The target is 1865_t:CDS:1, from Gigasporaceae.

Target sequence: MSKEKKKKLNTNNKESEDSYRHLLKLAIAELNKNNYSAFICSLTSVIDHCKQENLAIEAKFWLALIYEKGLGFGSNEKNQAFNYYEEVFDSNSKFKEKARDHLIMCYSQGIGVKKDVSKAEELYSGKPKKIK

Starting minibinder sequence: DEDEDEELEEELEKEIRSIQKEIRRIKREVLKSGNKFTEEDFEQLKEALVENPDFKVVRRRFLKKVKKKEQ

Here is the predicted structure of the unmutated complex.
Amino acid sequence: MSKEKKKKLNTNNKESEDSYRHLLKLAIAELNKNNYSAFICSLTSVIDHCKQENLAIEAKFWLALIYEKGLGFGSNEKNQAFNYYEEVFDSNSKFKEKARDHLIMCYSQGIGVKKDVSKAEELYSGKPKKIK
Amino acid sequence: DEDEDEELEEELEKEIRSIQKEIRRIKREVLKSGNKFTEEDFEQLKEALVENPDFKVVRRRFLKKVKKKEQ
């Protein structure tokens, strides 16, 4: 593809991302007037059906916040929250550093994963293992 | 916008904490009344609070249900 086509496709993805982000903001703003199950279903639908990986990763971050506290409807929710935080942390998402903070808490307190203070300290120091 | 994302995260976490606080409140009331609070009760209460934001209605219905079941 030419550089112009690549730029045009990136612009279209940005517009799509802004549209989905706007819908997520409205859903969160209506949460205290709406039921949680509809919100969870919307996030799950983005994860399952949205082909834009950055939007799916962002939906995983929001859903992880709910699952960490055990307010979802599935079994093993806290482990699912941990797994979603790992995916967000391993991505280029704007939520990468927030996911680091949540992974630190998960390892420190044994939320969804075996308690491991050494891993929590490693993440806190900002020195994750990187293979070049 | 990072400021907007942080505001949204805080709103979501506040609502999560609100539901958890209400569960703990209702559990204390059930135990104070000399009634049992089972794992099934917890799951039913969680589902009710997640589906209905009117915590007063949920609390009244749930406490009535628990008292009737134990008596």

All structures and binding outcomes here are predictions drawn from modelled interfaces, not measurements.

Round 1 changed the binder's P53→M, and predicted affinity was lower. This loop proline had made no steady contact with the target, and the variant could not be placed with confidence, so contacts offer no explanation.

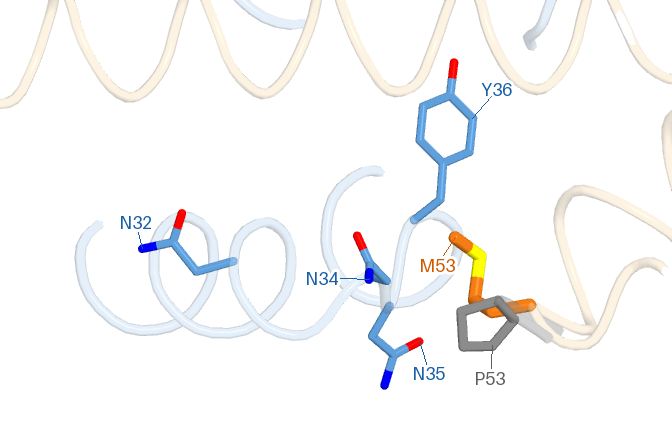
P53→M near target N32, N34, N35 and Y36, with the old side chain in gray, the new one in orange and target residues in blue. Here and below, any dashes link polar atoms that lie close in one sampled model; some don't hold up in repeat predictions, and the text doesn't count them.

With E4→D/E9→S in round 2, the modelled interface deteriorated sharply. On the binder's first helix, E4 had formed a salt bridge with target K25, while E9 had paired with target K98 and lain against W62. Shorter side chains may have fallen out of reach, but the pose was uncertain and neither change was tested alone.

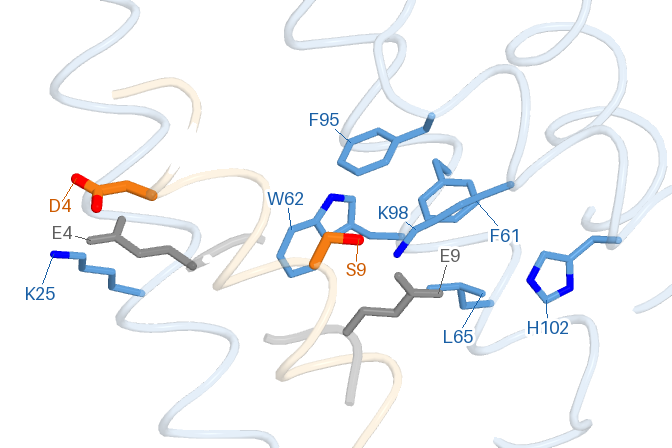
E4→D/E9→S, with target residues including K25, W62 and K98.

Round 3 tried L31→I, which lowered predicted affinity. The binder's L31 had no stable target contact, and the variant's placement was unreliable. Isoleucine's branching suits a helix less well than leucine's, although that is only a possible cause.

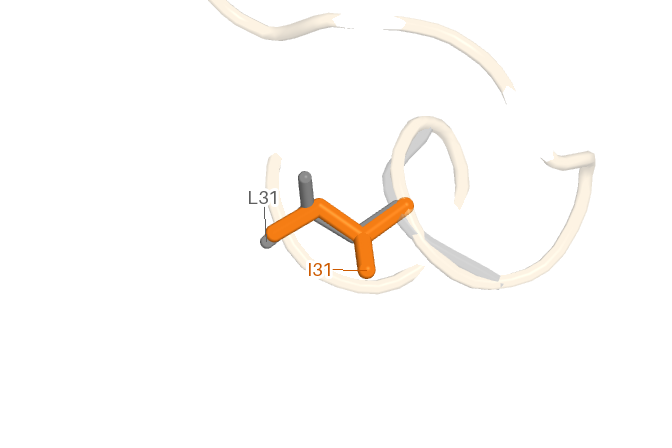
L31→I laid onto the earlier pose, with no target residue close enough to draw.

S18→E, in round 4, gave a much lower predicted affinity. This first-helix serine had also lacked a lasting target contact. With no trustworthy pose for the variant, the loss went unexplained.

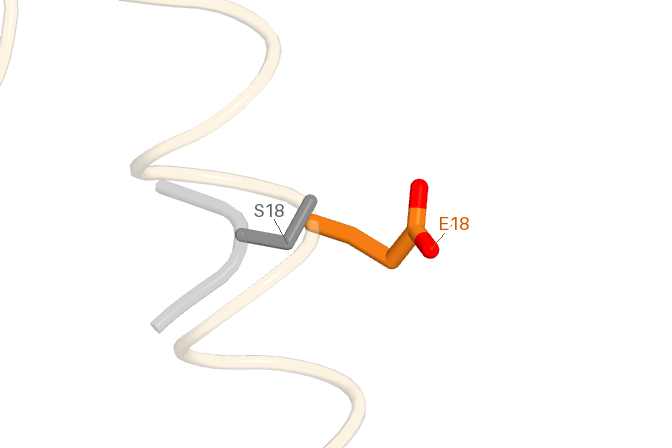
S18→E, with no target residue near enough to show.

In round 5, E51→Q left the modelled interface about as good as before. The second-helix glutamate had only grazed target S37 and F73. The neutral glutamine settled against F73, and binder E4 gained a salt bridge with target R21, without appreciable benefit. The starting sequence remained the best design so far.

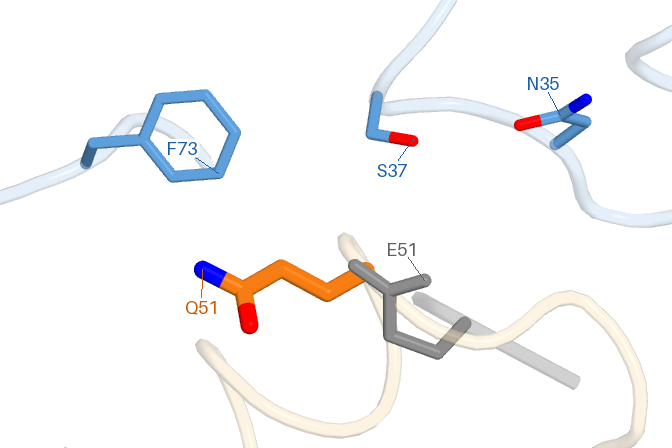
E51→Q beside target N35, S37 and F73.

Round 6 combined E11→L/E15→K, and the modelled interface improved greatly. On the first helix, E11 had merely brushed target I28, whereas leucine packed against target L31 and N32. The new K15 kept its predecessor's contacts with L31 and Y36, touched N32, and formed hydrogen bonds with N34, the backbone of N32 and, through a backbone contact, Y36.

The pair plausibly matched a mixed surface, with leucine covering nonpolar atoms and lysine reaching polar groups, though this round could not divide the credit. The gain came despite the loss of binder E4's salt bridge with target K25. Both changes were carried forward.

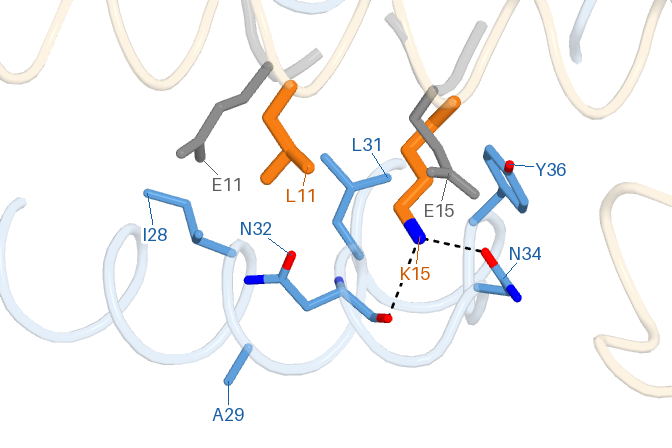
E11→L/E15→K with target I28, L31, N32, N34 and Y36.

Predicted affinity was essentially unchanged by K14→R in round 7. Neither side chain engaged the target steadily, and the swap preserved the positive charge. K14 stayed.

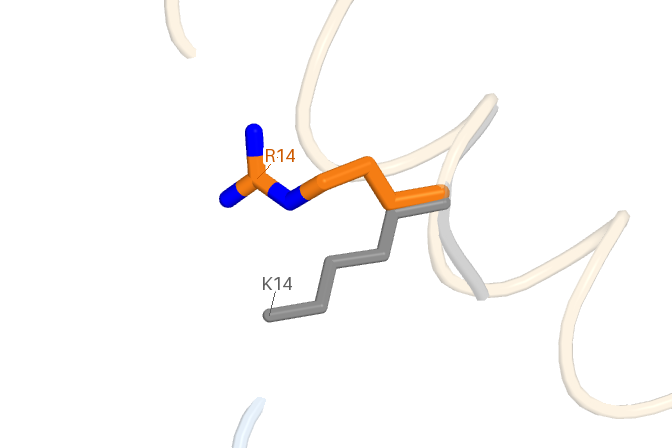
K14→R, with no target residue within drawing range.

Round 8 introduced D5→W, and predicted affinity fell steeply. Near the start of the first helix, D5 had touched target W62 and F95 and formed a salt bridge with K94, while sitting close to the like-charged E58. Tryptophan kept only the W62 contact. Losing the K94 pairing and F95 packing apparently outweighed any relief from repulsion.

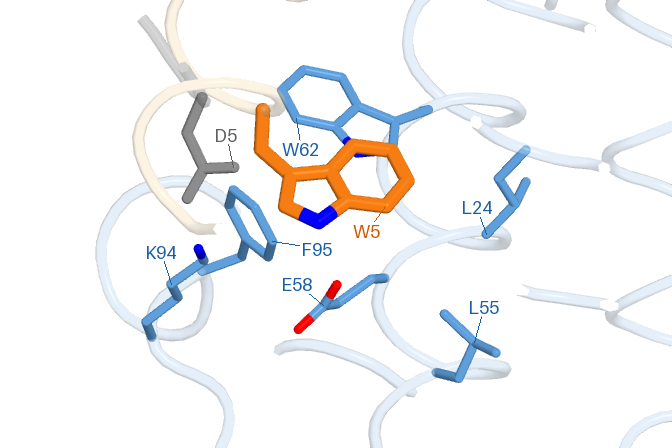
D5→W among target E58, W62, K94 and F95.

The modelled interface deteriorated with L8→A in round 9. This first-helix leucine had reached into a hydrophobic patch of target L24, I28, F39 and W62. Alanine still touched I28 and W62 but lost L24 and F39, suggesting that a methyl group left the patch underfilled.

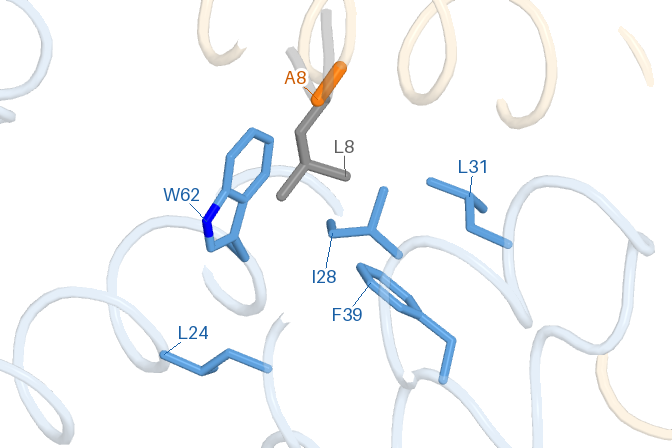
L8→A facing target L24, I28, F39 and W62.

Round 10 applied P53→M to the best design so far, and predicted affinity was higher. In this background the loop proline already touched target N34. Methionine kept that contact and extended to Y36, whose aromatic ring suits a flexible, nonpolar partner. The same change had lowered predicted affinity in round 1, so its value apparently depended on L11 and K15, perhaps through how they seated the binder near N34. M53 was retained.

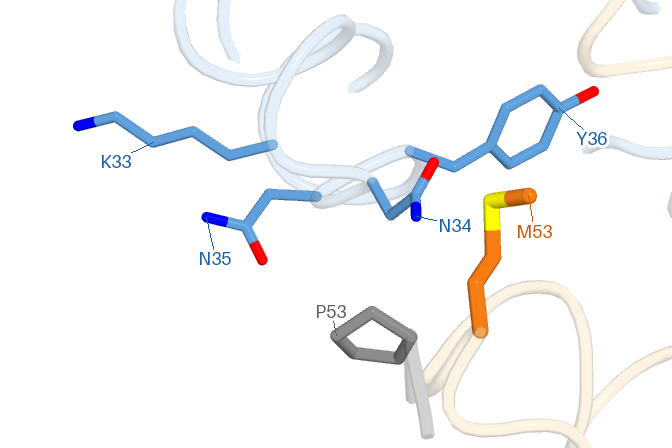
P53→M alongside target K33, N34, N35 and Y36.

Round 11 made the reversion L11→E, and the modelled interface deteriorated markedly. Leucine had rested on target L31 and N32, but glutamate barely reached N32, and binder M53 lost its contact with target Y36. This isolated position 11 and supported a real contribution from leucine, probably because a carboxylate is poorly suited to covering target L31.

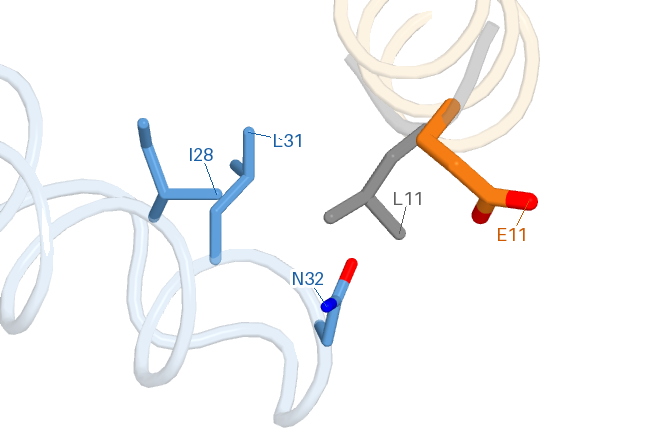
L11→E next to target I28, L31 and N32.

After K46→E in round 12, predicted affinity was far lower. From the second helix, K46 had hydrogen-bonded to the backbone of target G70, packed on L71 and formed a salt bridge with E77. Glutamate only skimmed G70. It could not donate the same hydrogen bond, and its negative charge was likely unwelcome near E77.

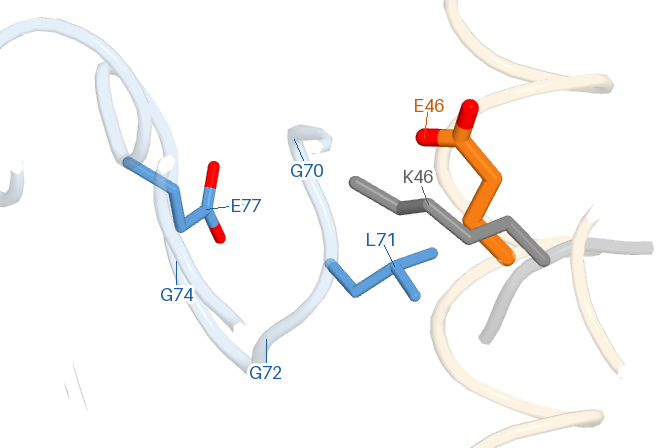
K46→E by target G70, L71, G72 and E77.

Round 13 paired L12→R/V50→A, with a large drop in predicted affinity. On the first helix, L12 had nestled among target L31, F39, L65 and I66; on the second, V50 had contacted target Y36, L71 and F73. No dependable pose emerged. Burying a charge and shrinking a hydrophobic contact could both have hurt, but their effects could not be separated.

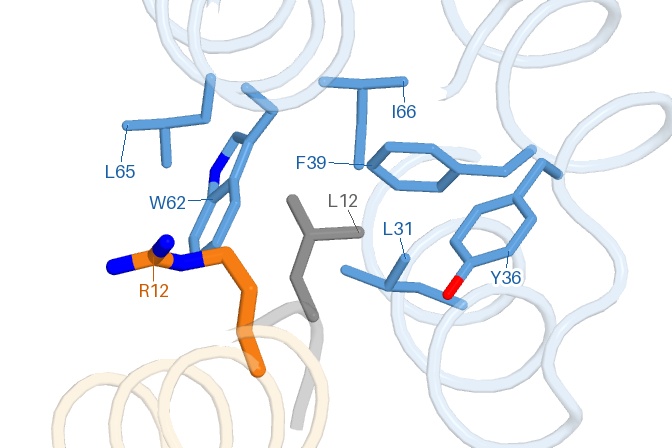
L12→R with target L31, Y36, F39, L65 and I66.

The modelled interface deteriorated severely with L12→D/I19→T in round 14. Besides putting a charge in L12's nonpolar surroundings, this placed a smaller, more polar residue where first-helix I19 had met target Y36 and L71. The binder's position was again uncertain. Both L12 variants fitted a preference for a hydrophobic residue, though each carried a second change.

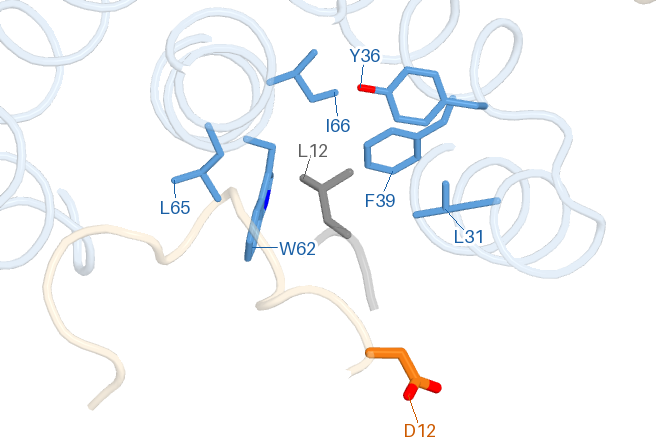
L12→D overlaid on the earlier pose, with target L31, Y36, F39, L65 and I66.

In round 15, K15→M lowered predicted affinity. In the best design so far, K15 packed on target L31 and hydrogen-bonded to N34. Methionine touched N34 but lost both of those interactions. It has a similar reach but no amino group, which suggests that lysine's polar tip mattered.

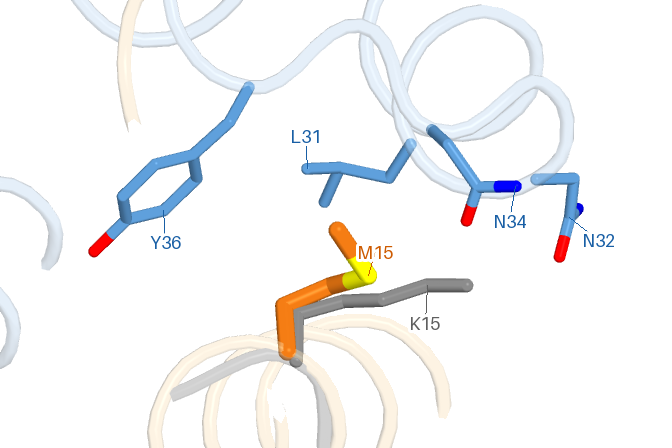
K15→M near target L31, N32, N34 and Y36.

Round 16 tested K46→V/V50→K, and predicted affinity came out much lower. V46 kept the contact with target L71 but lost the G70 hydrogen bond and E77 salt bridge. K50 touched target Y36 and gained a backbone hydrogen bond with S37, yet left L71 and F73. Exchanging these second-helix residues seemed to mismatch both sites, though their shares of the loss were unknown.

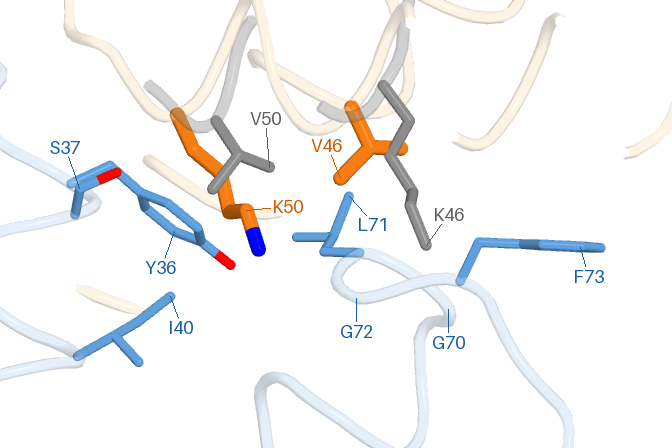
K46→V/V50→K with target Y36, S37, G70, L71 and F73.

With K15→Y in round 17, the modelled interface deteriorated substantially. Tyrosine lay against target Y36, giving up lysine's L31 packing and N34 hydrogen bond. As with methionine, neighbouring contacts with target L65, I66 and L71 also disappeared. Tyrosine can donate a hydrogen bond, but its rigid ring presumably could not reproduce lysine's geometry.

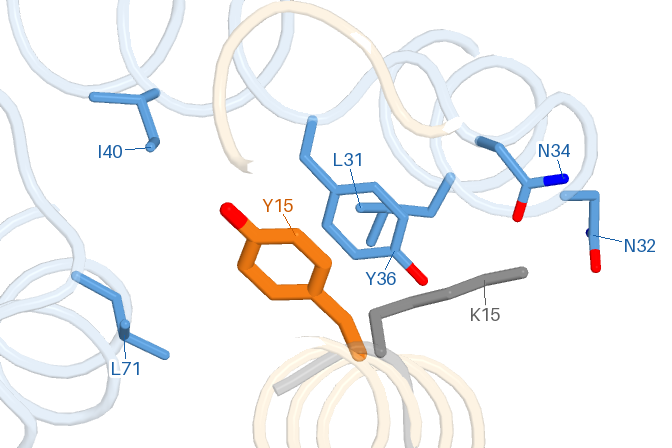
K15→Y amid target L31, N32, N34 and Y36.

Round 18 changed I16→M, and predicted affinity rose. The first-helix isoleucine had contacted target I66, K69 and L71. Methionine kept these and added Y36 and L65, probably because its longer, unbranched chain could spread further across this largely nonpolar surface. Binder K46 also regained a hydrogen bond to the backbone of target G72, while I19 lost its contact with target L71. The change was kept.

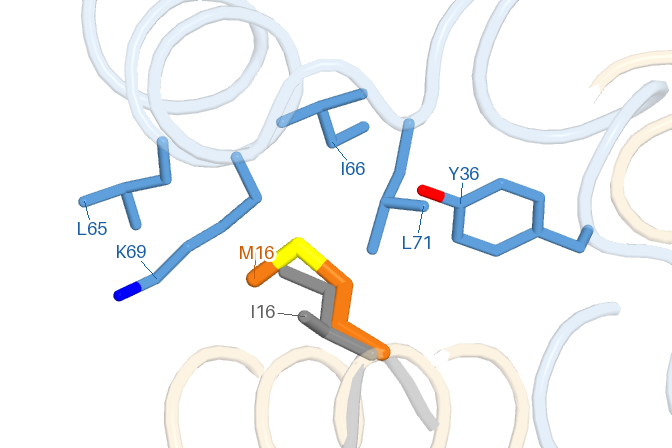
I16→M against target Y36, L65, I66, K69 and L71.

The best design overall carried E11→L/E15→K/I16→M/P53→M, with a confidently modelled interface and far higher predicted affinity than the start.

Final sequence: DEDEDEELEELLEKKMRSIQKEIRRIKREVLKSGNKFTEEDFEQLKEALVENMDFKVVRRRFLKKVKKKEQ

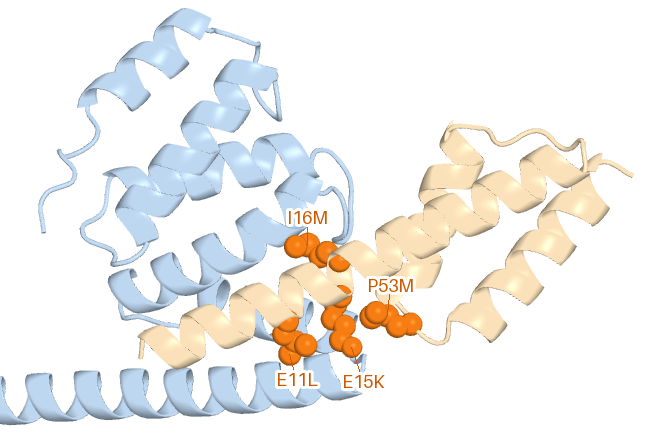
The final complex, with the target in pale blue, the binder in pale orange and side chains that differ from the start as orange spheres.

For this target, the predictions favor a hydrophobic face on the binder's first helix: leucines at 8, 11 and 12 and methionine at 16, covering target L24, I28, L31, Y36, F39, W62, L65, I66 and L71. Binder I19, V50 and M53 add nonpolar packing around target Y36. M53 helped only once L11 and K15 were present, and the evidence for L12, I19 and V50 came from paired changes.

Around that core, the models favor specific polar partners: binder D5 for target K94, K15 for target N34, and K46 for target E77 and the backbone of G70 and G72. Binder E9 pairs with target K98, though it was never tested alone. The predictions argue against charges at binder 11, 12 or 50, a small residue at 8, bulky aromatics at 5 or 15, and replacing the lysine at 15 or 46. Positions away from the interface also deserve care, since changes at binder 18 and 31 lowered predicted affinity in the starting design.